User: The target is a bacterial corrinoid adenosyltransferase, and the binder is an 83-residue minibinder.

Target sequence: MIHLYTGDGKGKTTAAVGLATRARGHGERVLFVQFLKGGPTGEVEELERLGVDVRRLDRPCGFWYSLDPAAREAVVAEHNALLRGVLDELDGAAPPDLLVLDEFTYVYTTPMADPALCRQVLDAARKRGVELVLTGRNPGELAQYADYLSEIKAVRHPFDRGVPAREGVEF

Starting binder: RSLPERIKERIEALKKEKDLDEVIEKLFKLLGKGYDEMGGDERFQNLEIALSDIFQKNKEGKYKSVSELVNAIRRALYDEFGV

Here is the predicted structure of the unmutated complex.
């Protein structure tokens, strides 16, 4: 089944991490893929400690709107390589039980990867019975692929009331 | 003054601007510079994603005023940097 977590409210990635944690608690194999972002972080280390297979770029792709055309082509090539690695896992002998594609909608709609390759990953996950989670604000046509379409809305926000942000919650 | 607080000040100044498209372009340039200065901090990428969505909604006429647009941008900054 395909889940799409969208909307302008906080919690899209947190929900996906929560689902990954529950799957690991049942001994299920989880492949967690982040786009745009790269390099080691404390969050990646904690997911890996739980047994989640985390895939990211070797280094962050840069700030897209600041990149010249050649740098943008390099970002697309790096994201395509990441997606081909995912496709190899899905077509292999032992695919994951759960696949998370974090910030996938931005990569698809901009685009920052080959849309045909993106759709091949979705099709392969369905064919192999892999549970797939997509996250991102602007789903575009990806919304039509979702079996579960969940929107997180910022119905009330502390900024609107002048509430100072709290360490460990907002940042 | 921290870089996020300087960005906050620039965003608040947008309320006085007449050309919102030029303002949004200048904001993306500022954030890109901030990204480079802070060594590729992921929070700037999260802001880029949020602003891209906000900018698209603005083109679709979903914001009724400059203040509404600026507040959407400010909420995104608050979510990532607490300012």
């Amino acid at each position: 089944m395909i889940h799409l977590y969208t909307g302008d409210g906080k919690g899209k990635t947190t929900a996906a991490v929560g689902l990954a944690t529950r799957a690991r608690g049942h001994g299920e194999r989880v492949l967690f893929v982040q786009f745009l972002k790269g390099g080691p972080t404390g969050e990646v280390e904690e997911l890996e400690r739980l047994g989640v297979d985390v895939r990211r770029l070797d280094r962050p792709c840069g700030f897209w709107y600041s990149l010249d055309p050649a740098a943008r082509e390099a970002v697309v090539a790096e994201h395509n390589a990441l997606l081909r690695g995912v496709l190899d896992e899905l077509d292999g002998a032992a695919p994951p039980d759960l696949l998370v594609l974090d910030e996938f909608t931005y990569v698809y709609t901009t685009p920052m990867a080959d849309p045909a390759l993106c759709r091949q990953v979705l099709d392969a996950a369905r064919k192999r019975g892999v549970e797939l989670v997509l996250t991102g604000r602007n789903p575009g046509e990806l919304a039509q692929y979702a079996d579960y379409l969940s929107e997180i809305k910022a119905v009330r926000h502390p900024f609107d009331r002048g509430v100072p942000a709290r360490e460990g919650v907002e940042f | 003054r921290s870089l996020p607080e300087r960005i906050k000040e620039r965003i608040e100044a947008l309320k006085k601007e007449k050309d919102l498209d030029e303002v949004i372009e200048k904001l993306f340039k500022l954030l890109g510079k901030g990204y480079d200065e802070m060594g590729g901090d992921e929070r700037f990428q999260n802001l880029e994603i949020a602003l891209s969505d906000i900018f698209q909604k603005n083109k679709e006429g979903k914001y009724k005023s400059v203040s509404e647009l600026v507040n959407a941008i400010r909420r995104a900054l608050y979510d990532e940097f607490g300012v």

What does the site look like?

Expert: It includes an aromatic stretch at target F63, W64 and Y65, a mixed surface around L36, K37, Y106 and R137, and a patch around H157, F159 and D160. Binder helix 2 meets the first, helix 3 spans the first two, and helix 4 covers the third. All structures and binding outcomes here come from modelling, not measurement.

User: How does N71M alter the interaction?

Expert: It leaves the predicted interaction essentially unaltered. On helix 4, asparagine only grazes target F159, while methionine rests against it, apparently to little benefit. The starting sequence remains the working design.

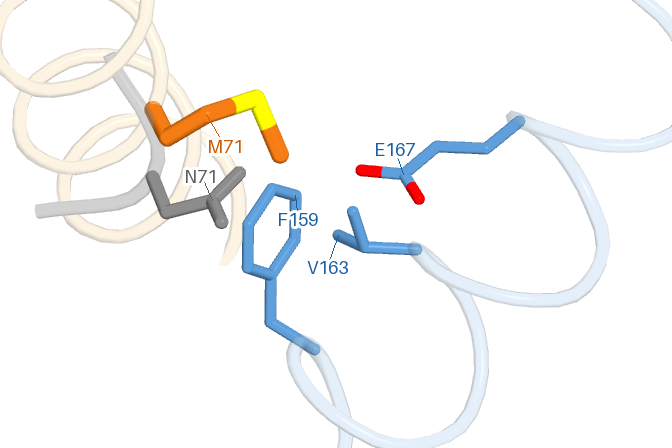
N71M near target F159, V163 and E167, with the old side chain gray, the new one orange and target residues blue. Here and below, any dashes link polar atoms that lie close in one sampled model; the text follows the consensus of the predictions, so the two can differ.

User: Is F28M+D79Y beneficial, detrimental or neutral?

Expert: Neutral in the prediction, so neither is kept. Methionine on helix 2 preserves phenylalanine's contacts with target F63 and Y65. Tyrosine on helix 4 still meets target K10 but lacks aspartate's hydrogen bond to H157. Their separate effects are unknown.

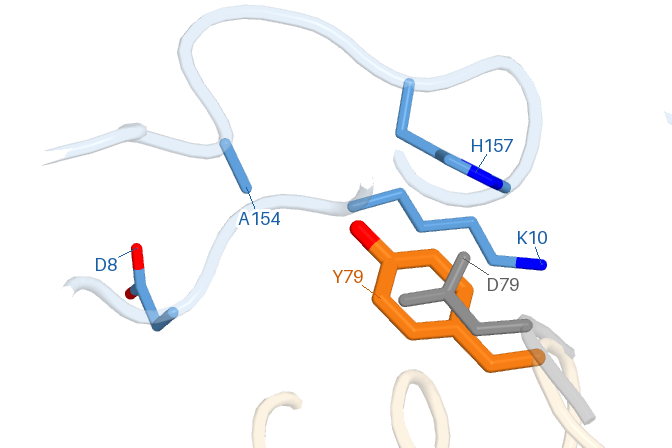
D79Y beside target D8, K10, A154 and H157.

User: Where does G32A+G82D stand against the working design?

Expert: About level in predicted binding, so both glycines stay. Alanine's methyl group on helix 2 settles against target F63, while loop position 82 loses its faint contact with target A165 and F171. Binder Y78 also loses hydrogen bonds to the backbone of target V163 and P164.

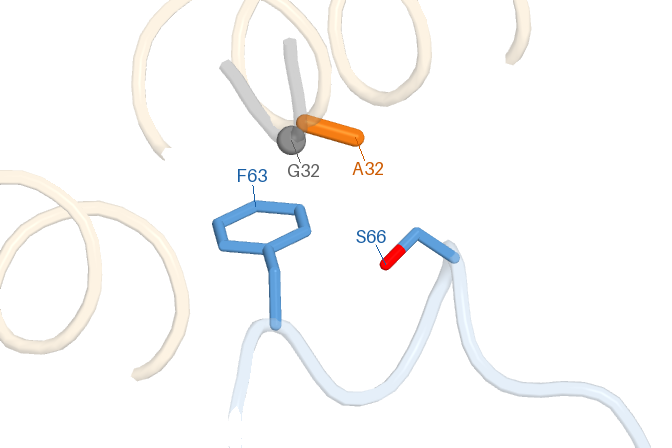
G32A beside target F63 and S66.

User: Which way does Y78K shift affinity?

Expert: Downward; predicted affinity drops, and tyrosine stays. This helix 4 residue lies across target H157, P158, F159, V163, P164, A165 and E170, making backbone hydrogen bonds too. Lysine retains only H157 and F159, suggesting that a slender chain cannot replace the broad ring.

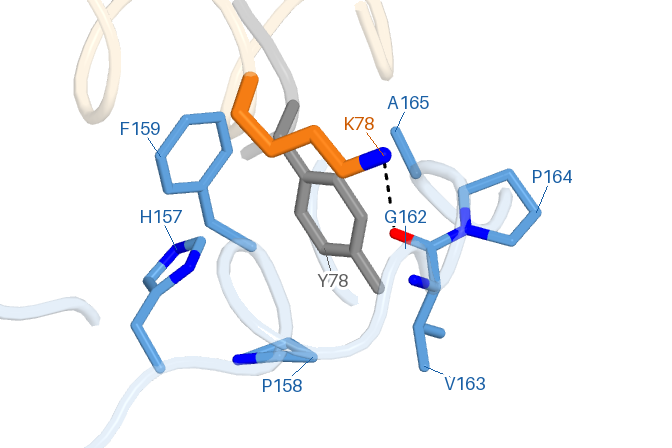
Y78K among target H157 to F159 and G162 to A165.

User: Characterise the binding outcome of S52Y.

Expert: Predicted binding improves, and this variant becomes the working design. Serine on helix 3 hydrogen-bonds to target Y65 and touches Y106. Tyrosine gives up Y65 but keeps Y106 and reaches target T109 and T110, bonding to their backbone. That longer reach probably helps, and binder Q56 also gains contact with target N138.

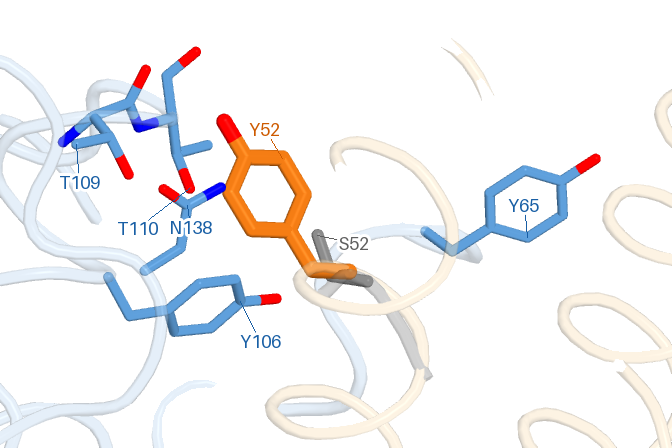
S52Y among target Y65, Y106, T109, T110 and N138.

User: What does F44T+R75Q do to the interaction?

Expert: The predicted interaction is greatly diminished, and the pair is discarded. Position 44 on helix 3 loses a glancing contact with target F63. On helix 4, glutamine keeps target H157 but loses arginine's packing with F159 and salt bridge to D160. That looks the larger loss, though neither substitution is isolated.

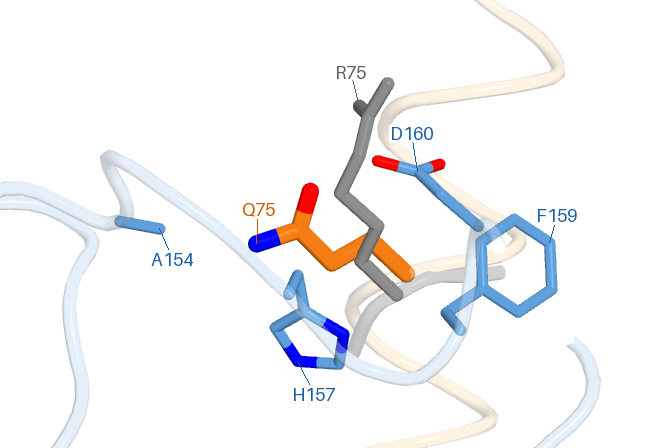
R75Q near target A154, H157, F159 and D160.

User: Which label fits N46E: beneficial, detrimental or neutral?

Expert: Detrimental, by prediction, so asparagine stays. Its hydrogen bond from helix 3 to target K37 becomes a salt bridge, but the new carboxylate also sits near target E103. Repulsion there may outweigh the attraction.

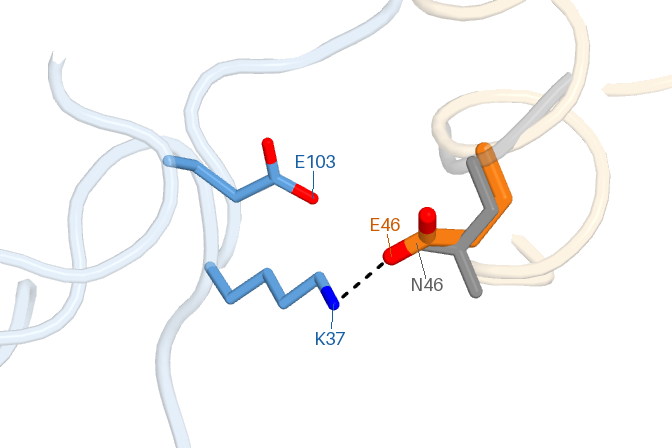
N46E with target K37 and E103.

User: How does L31Y compare with the working design?

Expert: It falls behind in predicted binding and is dropped. Both side chains contact target F63 from helix 2, but with tyrosine, binder Y35 loses F63 and binder Q45 loses its hydrogen bond to target L36. The bulkier ring may unsettle its neighbours.

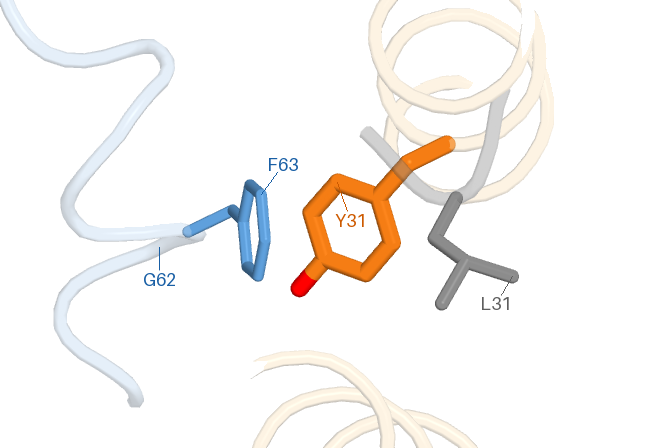
L31Y beside target G62 and F63.

User: In which direction does Y35I move affinity?

Expert: Affinity is expected to fall, so tyrosine remains. From helix 2 it rests on target G62 and F63 and hydrogen-bonds to the G62 backbone. Isoleucine makes no lasting target contact, presumably because it is shorter and has no hydroxyl.

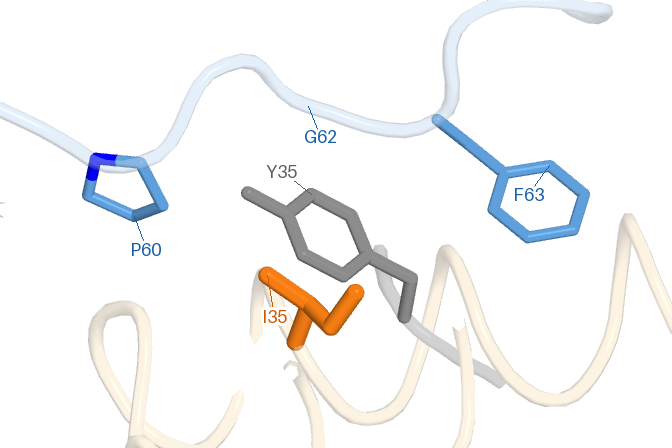
Y35I near target P60, G62 and F63.

User: What is the binding outcome of E48G?

Expert: Predicted binding is about unchanged, and glutamate is retained. On helix 3 it touches target F63 and W64 and hydrogen-bonds to the backbone of W64 and Y65, whereas glycine merely brushes that stretch. Binder F28 and Q45 gain contact with target F63, but the contacts do not fully explain this tolerance.

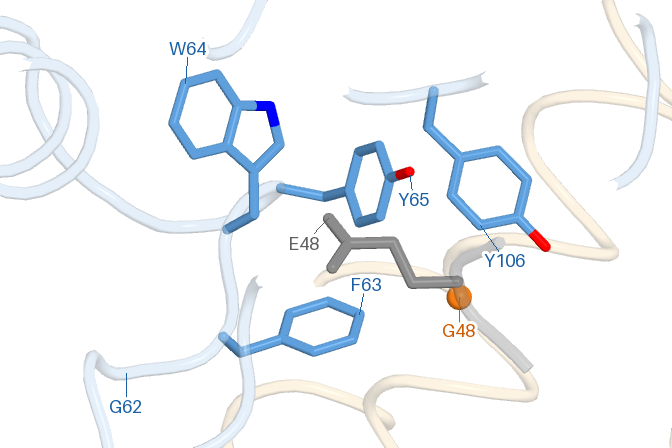
E48G near target G62 to Y65 and Y106.

User: How does R74L affect the interaction?

Expert: The modelled interaction is enhanced, and R74L joins S52Y in the working design. Both side chains lie against target F159 from helix 4. Leucine plausibly suits that ring by offering a compact nonpolar surface without a charge. Binder K57 also no longer sits close to the like-charged target R137.

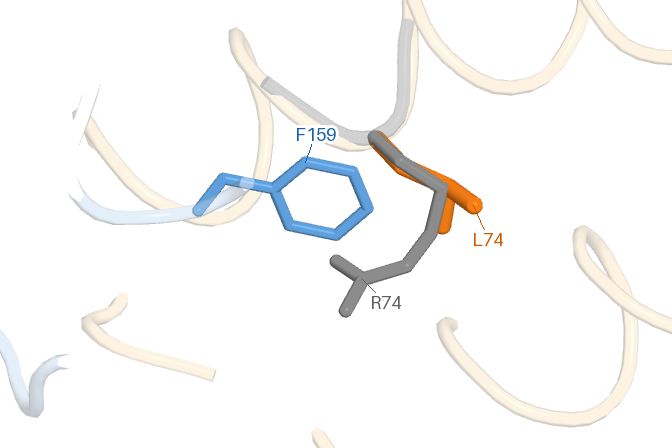
R74L beside target F159.

User: Does R75E+F81L count as beneficial, detrimental or neutral?

Expert: Strongly detrimental in the prediction, so neither helix 4 substitution is kept. Glutamate still touches target H157 and F159, but replaces the salt bridge to D160 with neighbouring negative charges. Position 81 only skims target F171 either way, making the charge reversal the likelier, though unproven, cause.

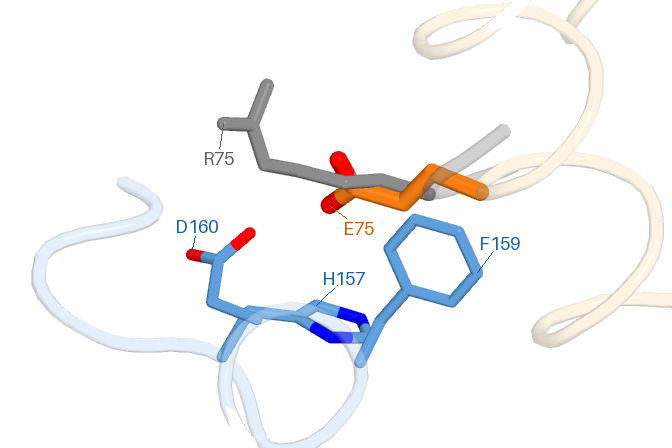
R75E with target H157, F159 and D160.

User: Where does Q45L+A76D rank against the working design?

Expert: Ahead in predicted binding, and both are carried forward. On helix 3, leucine trades glutamine's hydrogen bonds to the backbone of target L36 and G62 for packing across L36, K37 and F63. On helix 4, aspartate forms a salt bridge with target R137, where alanine had no stable contact. Either or both could supply the gain.

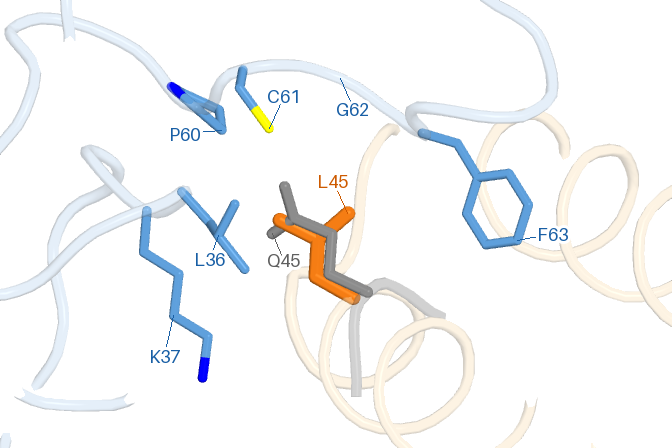
Q45L among target L36, K37 and P60 to F63.

User: Predict the direction of the affinity shift for F28D.

Expert: Sharply downward in computed affinity, so phenylalanine stays. Both residues touch target Y65 from helix 2, though binder K29 loses its contact with that ring. Since methionine appears tolerated in the earlier pair, the likely problem is a short, charged group replacing a nonpolar one.

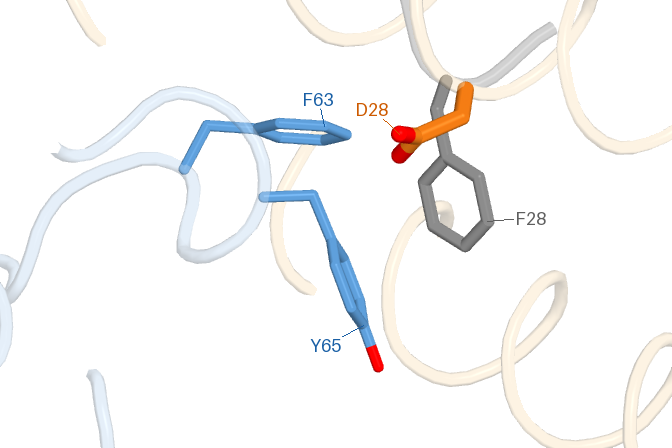
F28D beside target F63 and Y65.

User: How would you characterise binding with E42Y+R75N?

Expert: Roughly unchanged in the prediction, and the pair is not adopted. On helix 3, glutamate touches target K37 and P60 and hydrogen-bonds to the backbone of G38 and G39; tyrosine instead lies against K37 and T41. Asparagine at binder position 75 keeps target H157 and F159 and hydrogen-bonds to D160, which may stand in for the salt bridge.

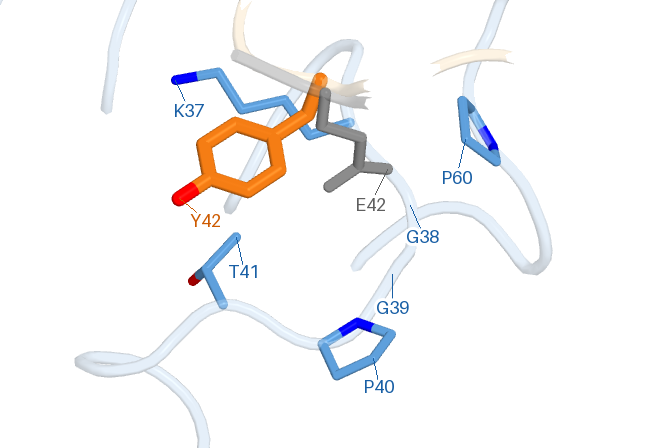
E42Y near target K37 to T41 and P60.

User: How does N71D change the interaction?

Expert: The predicted interaction is about the same, so asparagine stays. The two similarly shaped side chains both meet target F159 from helix 4, and the added charge finds no partner.

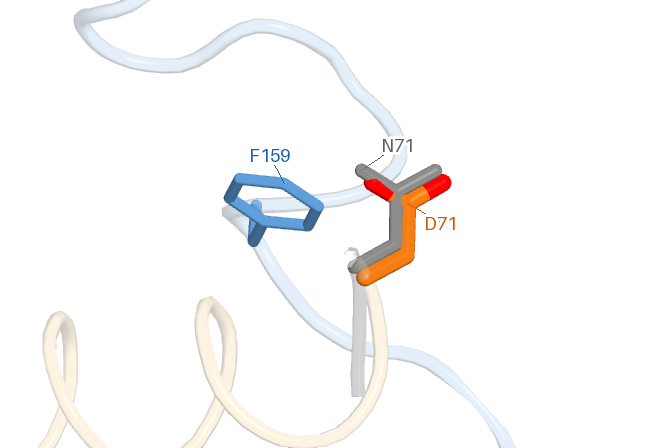
N71D beside target F159.

User: Which design is best overall?

Expert: The one carrying Q45L+S52Y+R74L+A76D. It is predicted to bind far better than the start, and its interface is modelled with confidence.

Final sequence: RSLPERIKERIEALKKEKDLDEVIEKLFKLLGKGYDEMGGDERFLNLEIALYDIFQKNKEGKYKSVSELVNAILRDLYDEFGV

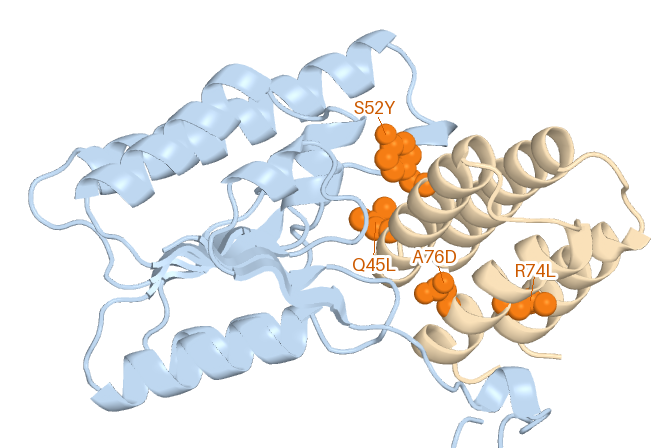
The final complex, with the target pale blue, the binder pale orange and side chains that differ from the start as orange spheres.

User: What does this target want from a binder?

Expert: The predictions favor aromatic and nonpolar packing supported by well-placed polar groups. On binder helix 2, that means a nonpolar residue at 28 against target Y65, with leucine at 31 and tyrosine at 35 against target F63. On helix 3, they favor neutral asparagine at 46 by target K37 and tyrosine at 52 reaching target Y106 and T109. Leucine at 45 is favored together with aspartate at 76, which pairs with target R137.

On helix 4, they favor leucine at 74 and tyrosine at 78 around target F159. Position 75 seems to need a partner for target D160, either arginine or perhaps asparagine, though that evidence comes only from paired substitutions. Binder positions 48 and 71 tolerate the replacements tried.

The predictions argue against acidic residues at binder positions 28, 46 and probably 75, a bulky ring at 31, and giving up the tyrosines at 35 and 78.